# Antibody Fv variants against the quinol monooxygenase YgiN

The site on YgiN, a quinol monooxygenase from Saccharothrix, posed a problem of charge and solvation. Its largely helical surface mixed many carboxylates with a few basic and aliphatic side chains, and a binder covering such a surface must compensate for the water it strips from charged groups. All structures and outcomes described here were computed, and none was measured.

Target sequence: MSILVRVEVTVPEAQLDEFRELAEKLTTAIEDEPGTIRYRWFTGKDPSMFVLIEEFVDEDAALDHNRNCGALLEKIATVSTVTRNDVYGTLSDDIKRELESKQGKFTFAPLFD

Starting Fv: VH: EVQLQESGPSLVKPSQTLSLTCSVTGDSVTKFDWSWIRKFPGNKLEYMGYIDLLGDGKYHPSLKSRISITRDTSKNQYYLQLNSVTTEDTATYYCARFFNDYWGQGTSVTVSS VL: DIVLTQSPATLSVTPGDSVSLSCRASQSISRRLHWYQQKSHESPRLLIKYAKKLESGIPSRFSGSGSGTDFTLSINSVETEDFGMYFCQQAYTPLDTFGGGTKLEIK

Co-folded model of the target and the binder:
Amino acid sequence: MSILVRVEVTVPEAQLDEFRELAEKLTTAIEDEPGTIRYRWFTGKDPSMFVLIEEFVDEDAALDHNRNCGALLEKIATVSTVTRNDVYGTLSDDIKRELESKQGKFTFAPLFD
Amino acid sequence: EVQLQESGPSLVKPSQTLSLTCSVTGDSVTKFDWSWIRKFPGNKLEYMGYIDLLGDGKYHPSLKSRISITRDTSKNQYYLQLNSVTTEDTATYYCARFFNDYWGQGTSVTVSS
Amino acid sequence: DIVLTQSPATLSVTPGDSVSLSCRASQSISRRLHWYQQKSHESPRLLIKYAKKLESGIPSRFSGSGSGTDFTLSINSVETEDFGMYFCQQAYTPLDTFGGGTKLEIK
């Protein structure tokens, strides 16, 4: 079962250029991740808000992404604030519990098999 | 195909600096984290540290005062420098790629007067 | 640091036996545990990621299980090429640490 992720962030105006550069580096880095199916950034009416849509073949692929891009993810976190993080799919109990212990992070299991 | 090759001295005197090179072919040192791992007599493995895809070194706390891991992207190489060696640093030294899925052959280093 | 304790230190078996190797973590590491094999005069080889994901090219007689603190590597019907050292590694917090290893040897 694939894992879908929606990450919502806000970025101060002074940090938009650095944020955009790091987001581009992330998008390039995932090209070497065989289990990463989708990785797309979106913007809307609010110029300080961005949405990342991710899709991984399974939970292991999502864990691989977090390790492969760890340095980039750490650095982009210094110039943005995650306001919401939704994770959809079948997660192991330990990973589900880990995610749900954090504010703004929500997990959603498949409604149908 | 990804290949890693360690090179450097096989004998180093106590208090000197051990310098090793890992030459990488079939992949770029800018795409992944790249590790140094050593195996002591008696088959104990120690994860010494890595250089991340941004070029920043991350080190084992017990080594932090005397270790440096760097890279040269134009040569597609990364390096281990271990200062102030003692006989306890005698080991086989390995370079390895992210998730340690590709390893070099290892190079045996003896620290002896 | 997260300490990984592997047991037994040595396991002597006859080819064809089925065996289990234990790795216990000093705190929960979820599923972030990897298993490696190292034969004499060779580099370590990644067998299993994330407790149970068998790596490409690894025989299906190898399997992994566990989550949290207790993990097991199982070998169904040991073959002569399986003798050597086995290490677990945690990937929960940087820097990663290795267990002390289990030597699988012929009886």

Residues are numbered sequentially along each chain, not by an antibody scheme. In the starting model, the light chain faced target Glu59, Asp60 and Asp64, while the heavy chain covered target Asp32 and the helical stretch from Arg67 to Lys75. Each variant was made from, and compared with, the best design so far, called the template.

Variant 1. Heavy-chain K58N was predicted to be neutral. Neither lysine nor asparagine kept a stable contact with the target from this CDR-H2 position, which probably explains why the charge mattered little. The starting design remained the template.

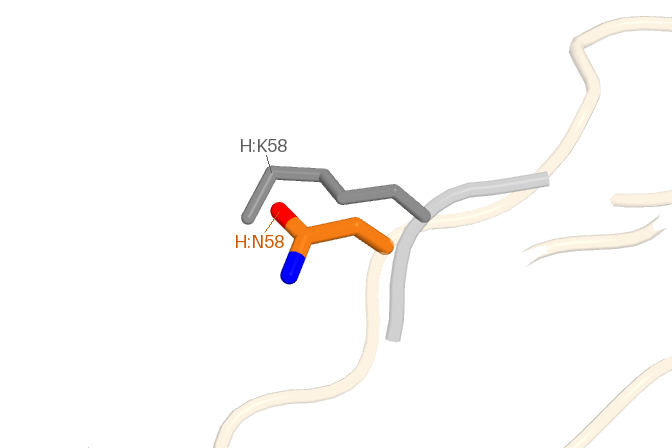
Heavy-chain K58N is shown with the old side chain in gray and the new in orange; target residues, blue in the close-ups, are too distant to appear here. Each close-up shows one of several predicted models, with close polar atoms joined by dashes; the discussion ignores those that don't recur across predictions.

Variant 2. The light-chain pair K49R/Y50L was predicted to be strongly deleterious and was discarded. Framework Lys49 had formed a salt bridge with target Asp64, while Tyr50 in CDR-L2 had hydrogen-bonded to that residue and rested against target Asp60 and Leu63. The variant could not be placed reliably on the target. Leucine's lack of a hydrogen-bonding side chain or arginine's bulk may have been responsible, but the changes were not separated.

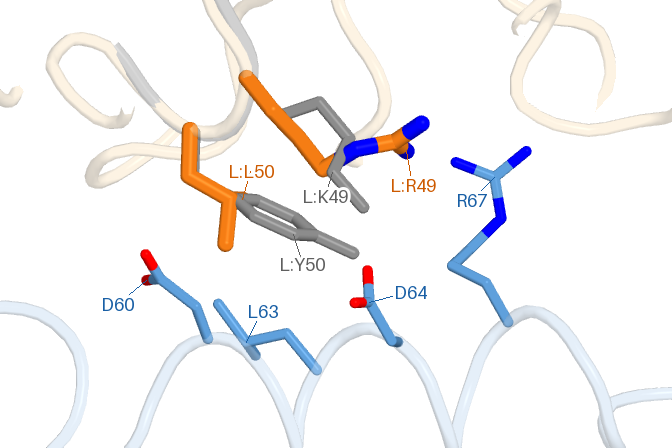
Light-chain K49R/Y50L is overlaid on the template's pose, beside target Asp60, Leu63, Asp64 and Arg67.

Variant 3. In CDR-H1, heavy-chain D33Q was predicted to be beneficial. The aspartate had only grazed target Arg67. Glutamine hydrogen-bonded to that residue's backbone, lay against target Asn68 and bonded to it through its own backbone. Nearby, heavy-chain Lys31 gained a salt bridge with target Glu31, although the light chain lost some hydrogen bonding. A longer, uncharged amide plausibly suited this acidic surface better, and the variant became the template.

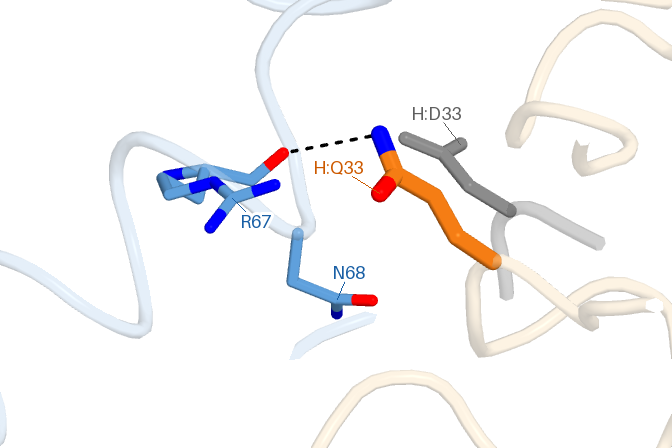
Heavy-chain D33Q is shown with target Arg67 and Asn68.

Variant 4. Heavy-chain F99P, in CDR-H3, was predicted to be deleterious. Phenylalanine had packed against target Pro34 and Asp64, whereas proline made no lasting contact. CDR-H1 also lost interactions with target Glu31, Glu33 and Asn68, suggesting that removing the ring or constraining the backbone disturbed the neighboring loop. Phenylalanine was kept.

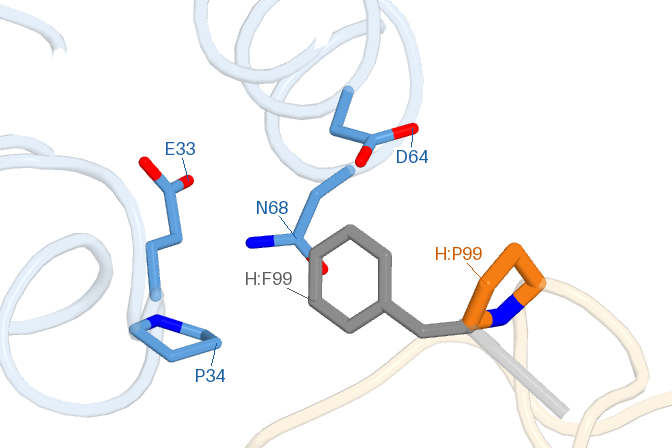
Heavy-chain F99P appears with target Glu33, Pro34, Asp64 and Asn68.

Variant 5. Light-chain S30R/Y50H was predicted to be beneficial, and both changes entered the template. At position 30 in CDR-L1, a hydrogen bond to target Asp94 became a salt bridge. Histidine kept the tyrosine's hydrogen bond to target Asp64 and its packing against Asp60, but no longer reached Leu63. Light-chain Arg32 gained salt bridges to target Asp60 and Asp64, while light-chain Lys53 lost its hold on Asp60. The smaller ring may have made room for Arg32, though neither change can be credited alone.

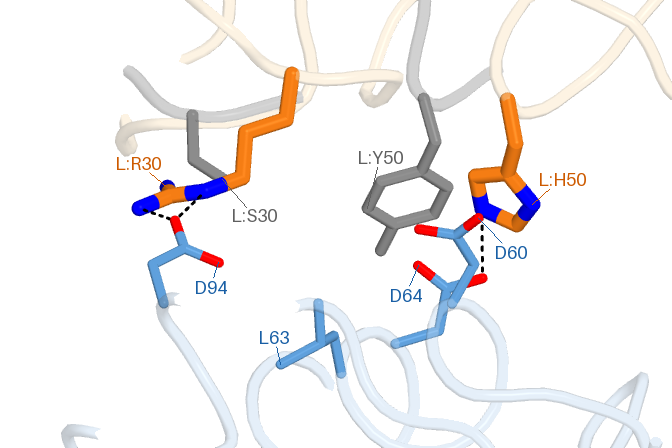
Light-chain S30R/Y50H is shown with target Asp60, Leu63, Asp64 and Asp94.

Variant 6. A deleterious effect was predicted for light-chain R31N, which was not retained. This CDR-L1 arginine had formed salt bridges with target Glu59 and Asp60, and asparagine offered only a hydrogen bond to Asp60. A short, neutral amide was apparently a poor substitute for a cation beside adjacent carboxylates.

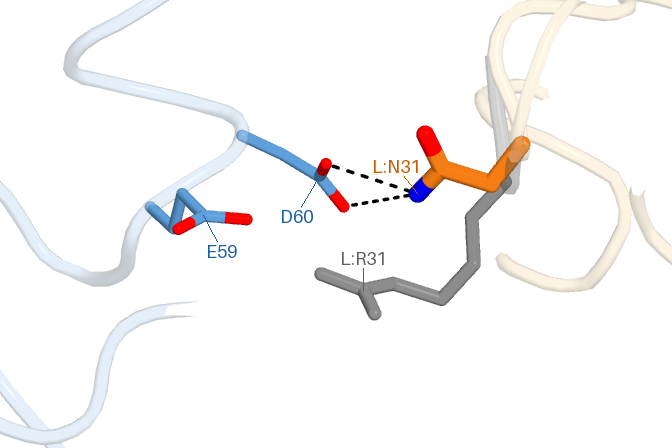
Light-chain R31N is drawn beside target Glu59 and Asp60.

Variant 7. Heavy-chain D52Y was predicted to be strongly deleterious. The CDR-H2 aspartate had sat against target Ala71, and with tyrosine no dependable binding arrangement emerged. The ring may have been too large to fit against the helix, but there were no reliable contacts to confirm this. The template stood.

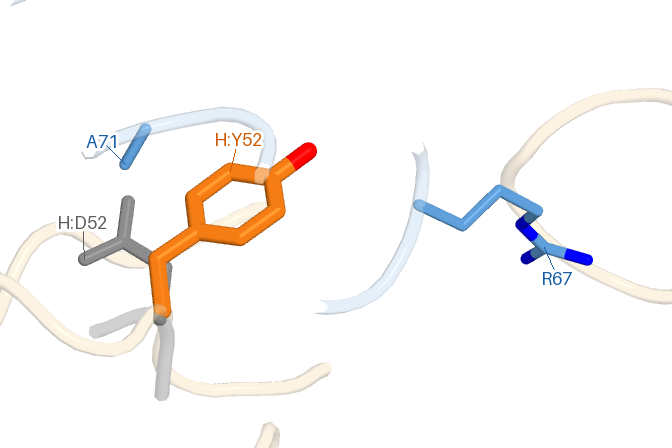
Heavy-chain D52Y is shown with target Arg67 and Ala71.

Variant 8. For light-chain R32H, in CDR-L1, the prediction was strongly deleterious. Arginine had paired with target Asp60 and Asp64, hydrogen-bonded to the Asp60 backbone and touched Leu63. Histidine preserved only the Leu63 contact. Being shorter and mostly uncharged, it probably could not link the carboxylates across a helical turn, and arginine stayed.

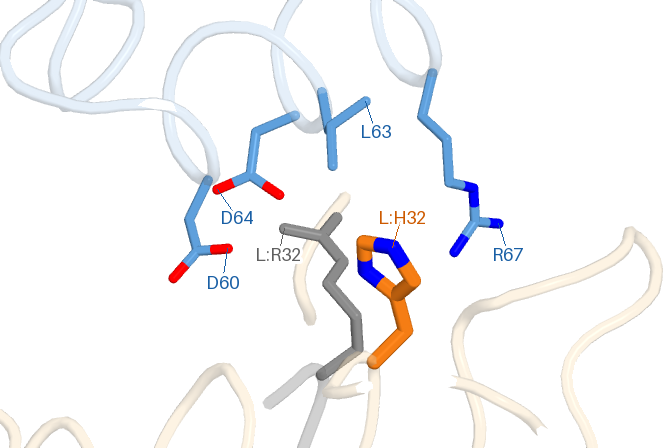
Light-chain R32H appears with target Asp60, Leu63, Asp64 and Arg67.

Variant 9. Heavy-chain F98Q/F99R was predicted to be strongly deleterious and was dropped. In CDR-H3, Phe98 had packed against target Arg67 and Asn68, and Phe99 against target Glu33, Pro34, Asp64 and Asn68. Glutamine scarcely reached Arg67, while arginine touched Glu33 and hydrogen-bonded to the backbone of target Asp32. Added positive charge seemingly could not make up for the lost aromatic packing, though each change's share was unresolved.

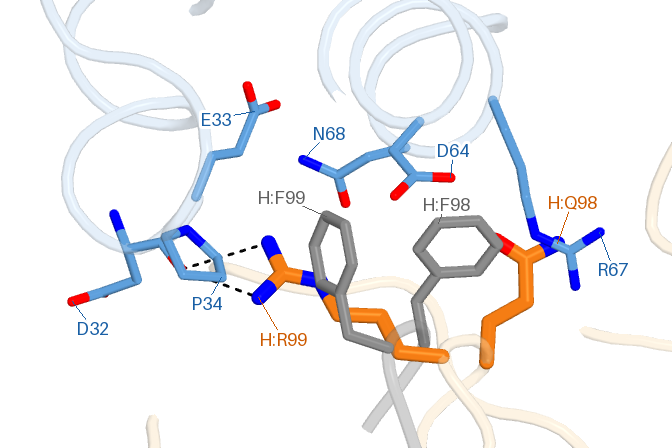
Heavy-chain F98Q/F99R is shown with target Asp32, Glu33, Pro34, Asp64, Arg67 and Asn68.

Variant 10. Heavy-chain F32S, in CDR-H1, was predicted to be beneficial. Phenylalanine had lain against target Asp32 and Glu33, and serine instead hydrogen-bonded to Asp32. Heavy-chain Arg97 replaced heavy-chain Lys31 as that carboxylate's salt-bridge partner, and heavy-chain Leu53 reached target Ala29, although heavy-chain Gln33 lost its bond to target Arg67. A small hydroxyl side chain likely suited the carboxylate and gave the arginine access to it. This variant became the template.

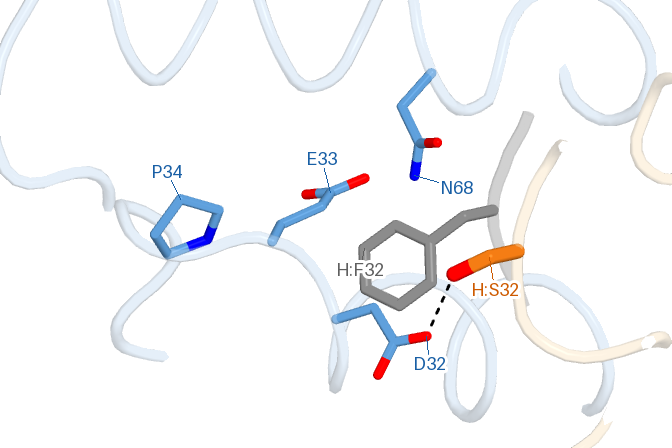
Heavy-chain F32S is drawn with target Asp32, Glu33, Pro34 and Asn68.

Variant 11. At the same position, heavy-chain S32D was predicted to be strongly deleterious. Serine's hydrogen bond gave way to a carboxylate close to target Asp32, and the salt bridge from heavy-chain Arg97 disappeared. Repulsion between like charges was the likely cause, so small size alone seemed insufficient. Serine was retained.

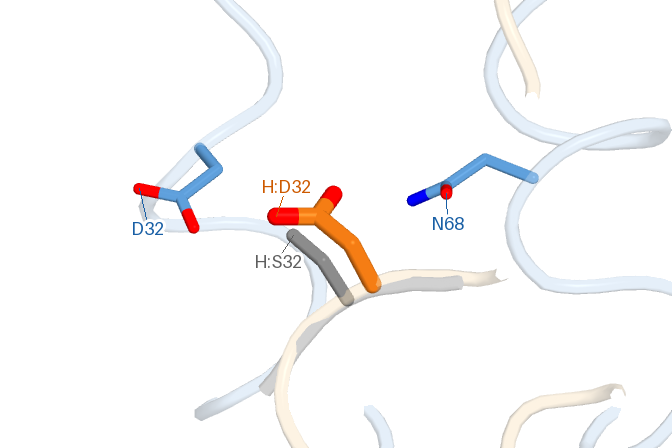
Heavy-chain S32D is shown beside target Asp32 and Asn68.

Variant 12. The heavy-chain change F98M was predicted to be deleterious and was not carried forward. Methionine maintained the packing against target Arg67 but lost that against Asn68. A flat, rigid ring probably covered these neighboring residues better than a flexible chain did.

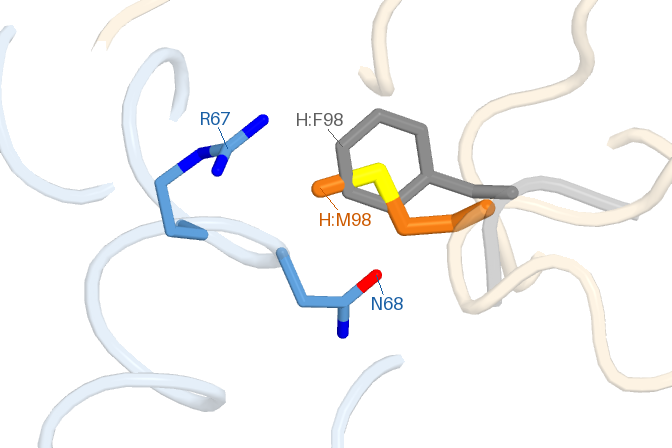
Heavy-chain F98M appears with target Arg67 and Asn68.

Variant 13. Heavy-chain F99Y was predicted to be deleterious, leaving the template unchanged. Like phenylalanine, tyrosine packed against target Glu33, Pro34, Asp64 and Asn68, so the contacts did not explain the result. One possibility was the cost of burying a hydroxyl without a partner.

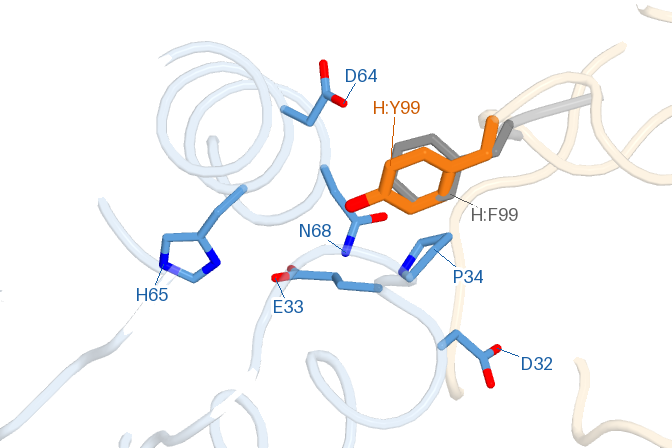
Heavy-chain F99Y is shown among target Asp32, Glu33, Pro34, Asp64, His65 and Asn68.

Variant 14. In CDR-L3, light-chain A91T was predicted to be neutral. Alanine had just brushed target Arg67, and threonine packed against it more fully. There seemed to be room for the larger side chain but little to gain from it, and alanine remained.

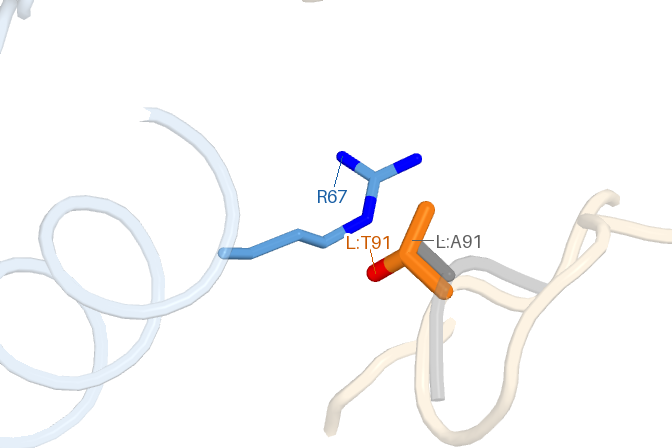
Light-chain A91T is drawn with target Arg67.

Variant 15. Light-chain R31W was predicted to be deleterious and was set aside. In this template the arginine formed a salt bridge with target Asp60, which tryptophan replaced with packing and a hydrogen bond. Together with the asparagine variant, this suggested that the position needed a positive charge and not merely a donor.

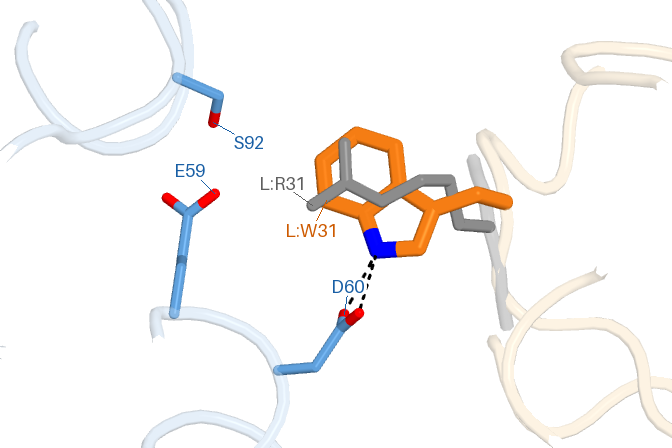
Light-chain R31W is shown with target Glu59, Asp60 and Ser92.

Variant 16. A neutral outcome was predicted for light-chain R30L/T93G, so the template was kept. By now Arg30 contacted target Glu59, Ser92 and Ile95. Leucine preserved the packing against Ile95 but lost the salt bridge and hydrogen bond to the others. In CDR-L3, where Thr93 had made no stable contact, the backbones of Gly93 and Ala91 hydrogen-bonded to target Arg67. The gains may have offset the losses, or both may have mattered little.

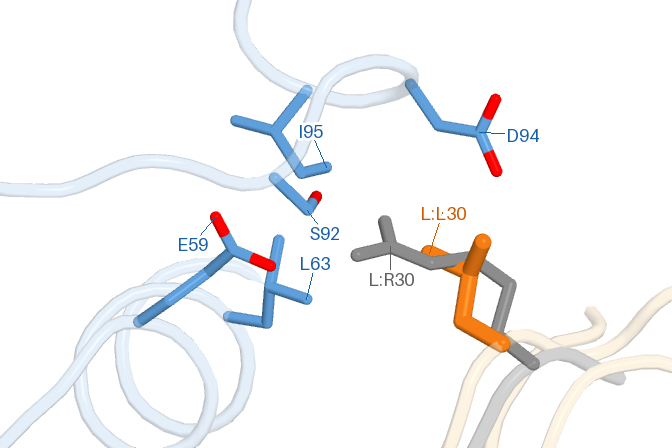
Light-chain R30L appears with target Glu59, Leu63, Ser92, Asp94 and Ile95.

The best design overall was variant 10, carrying heavy-chain F32S/D33Q and light-chain S30R/Y50H. It was predicted to be far better than the start, with a confidently modelled interface.

Final Fv: VH: EVQLQESGPSLVKPSQTLSLTCSVTGDSVTKSQWSWIRKFPGNKLEYMGYIDLLGDGKYHPSLKSRISITRDTSKNQYYLQLNSVTTEDTATYYCARFFNDYWGQGTSVTVSS VL: DIVLTQSPATLSVTPGDSVSLSCRASQSIRRRLHWYQQKSHESPRLLIKHAKKLESGIPSRFSGSGSGTDFTLSINSVETEDFGMYFCQQAYTPLDTFGGGTKLEIK

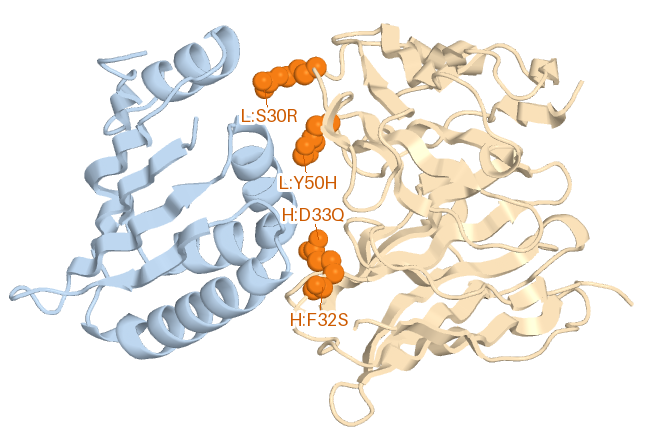
The final complex is shown with the target in pale blue, the binder in pale orange and the side chains that differ from the start as orange spheres.

On the light chain, the predictions favored cations facing target Asp60 and Asp64, above all Arg32 and also Arg31. Light-chain Lys49 and a hydrogen-bonding ring, His50, supported this cluster, though neither was tested alone. Light-chain positions 30, 91 and 93 appeared more tolerant.

On the heavy chain, they favored phenylalanine at both 98 and 99, covering the patch around target Pro34, Arg67 and Asn68. They also preferred a small, neutral donor at heavy-chain 32, joining Arg97 against target Asp32, and glutamine over aspartate at heavy-chain 33, although its direct contacts did not persist. Heavy-chain Leu53 and Leu54, never varied, covered the area around target Leu72. The predictions argued against a carboxylate facing target Asp32, a bulky ring at heavy-chain 52, loss of charge at light-chain 31 or 32, the light-chain pair K49R/Y50L, and even conservative replacement of the CDR-H3 phenylalanines.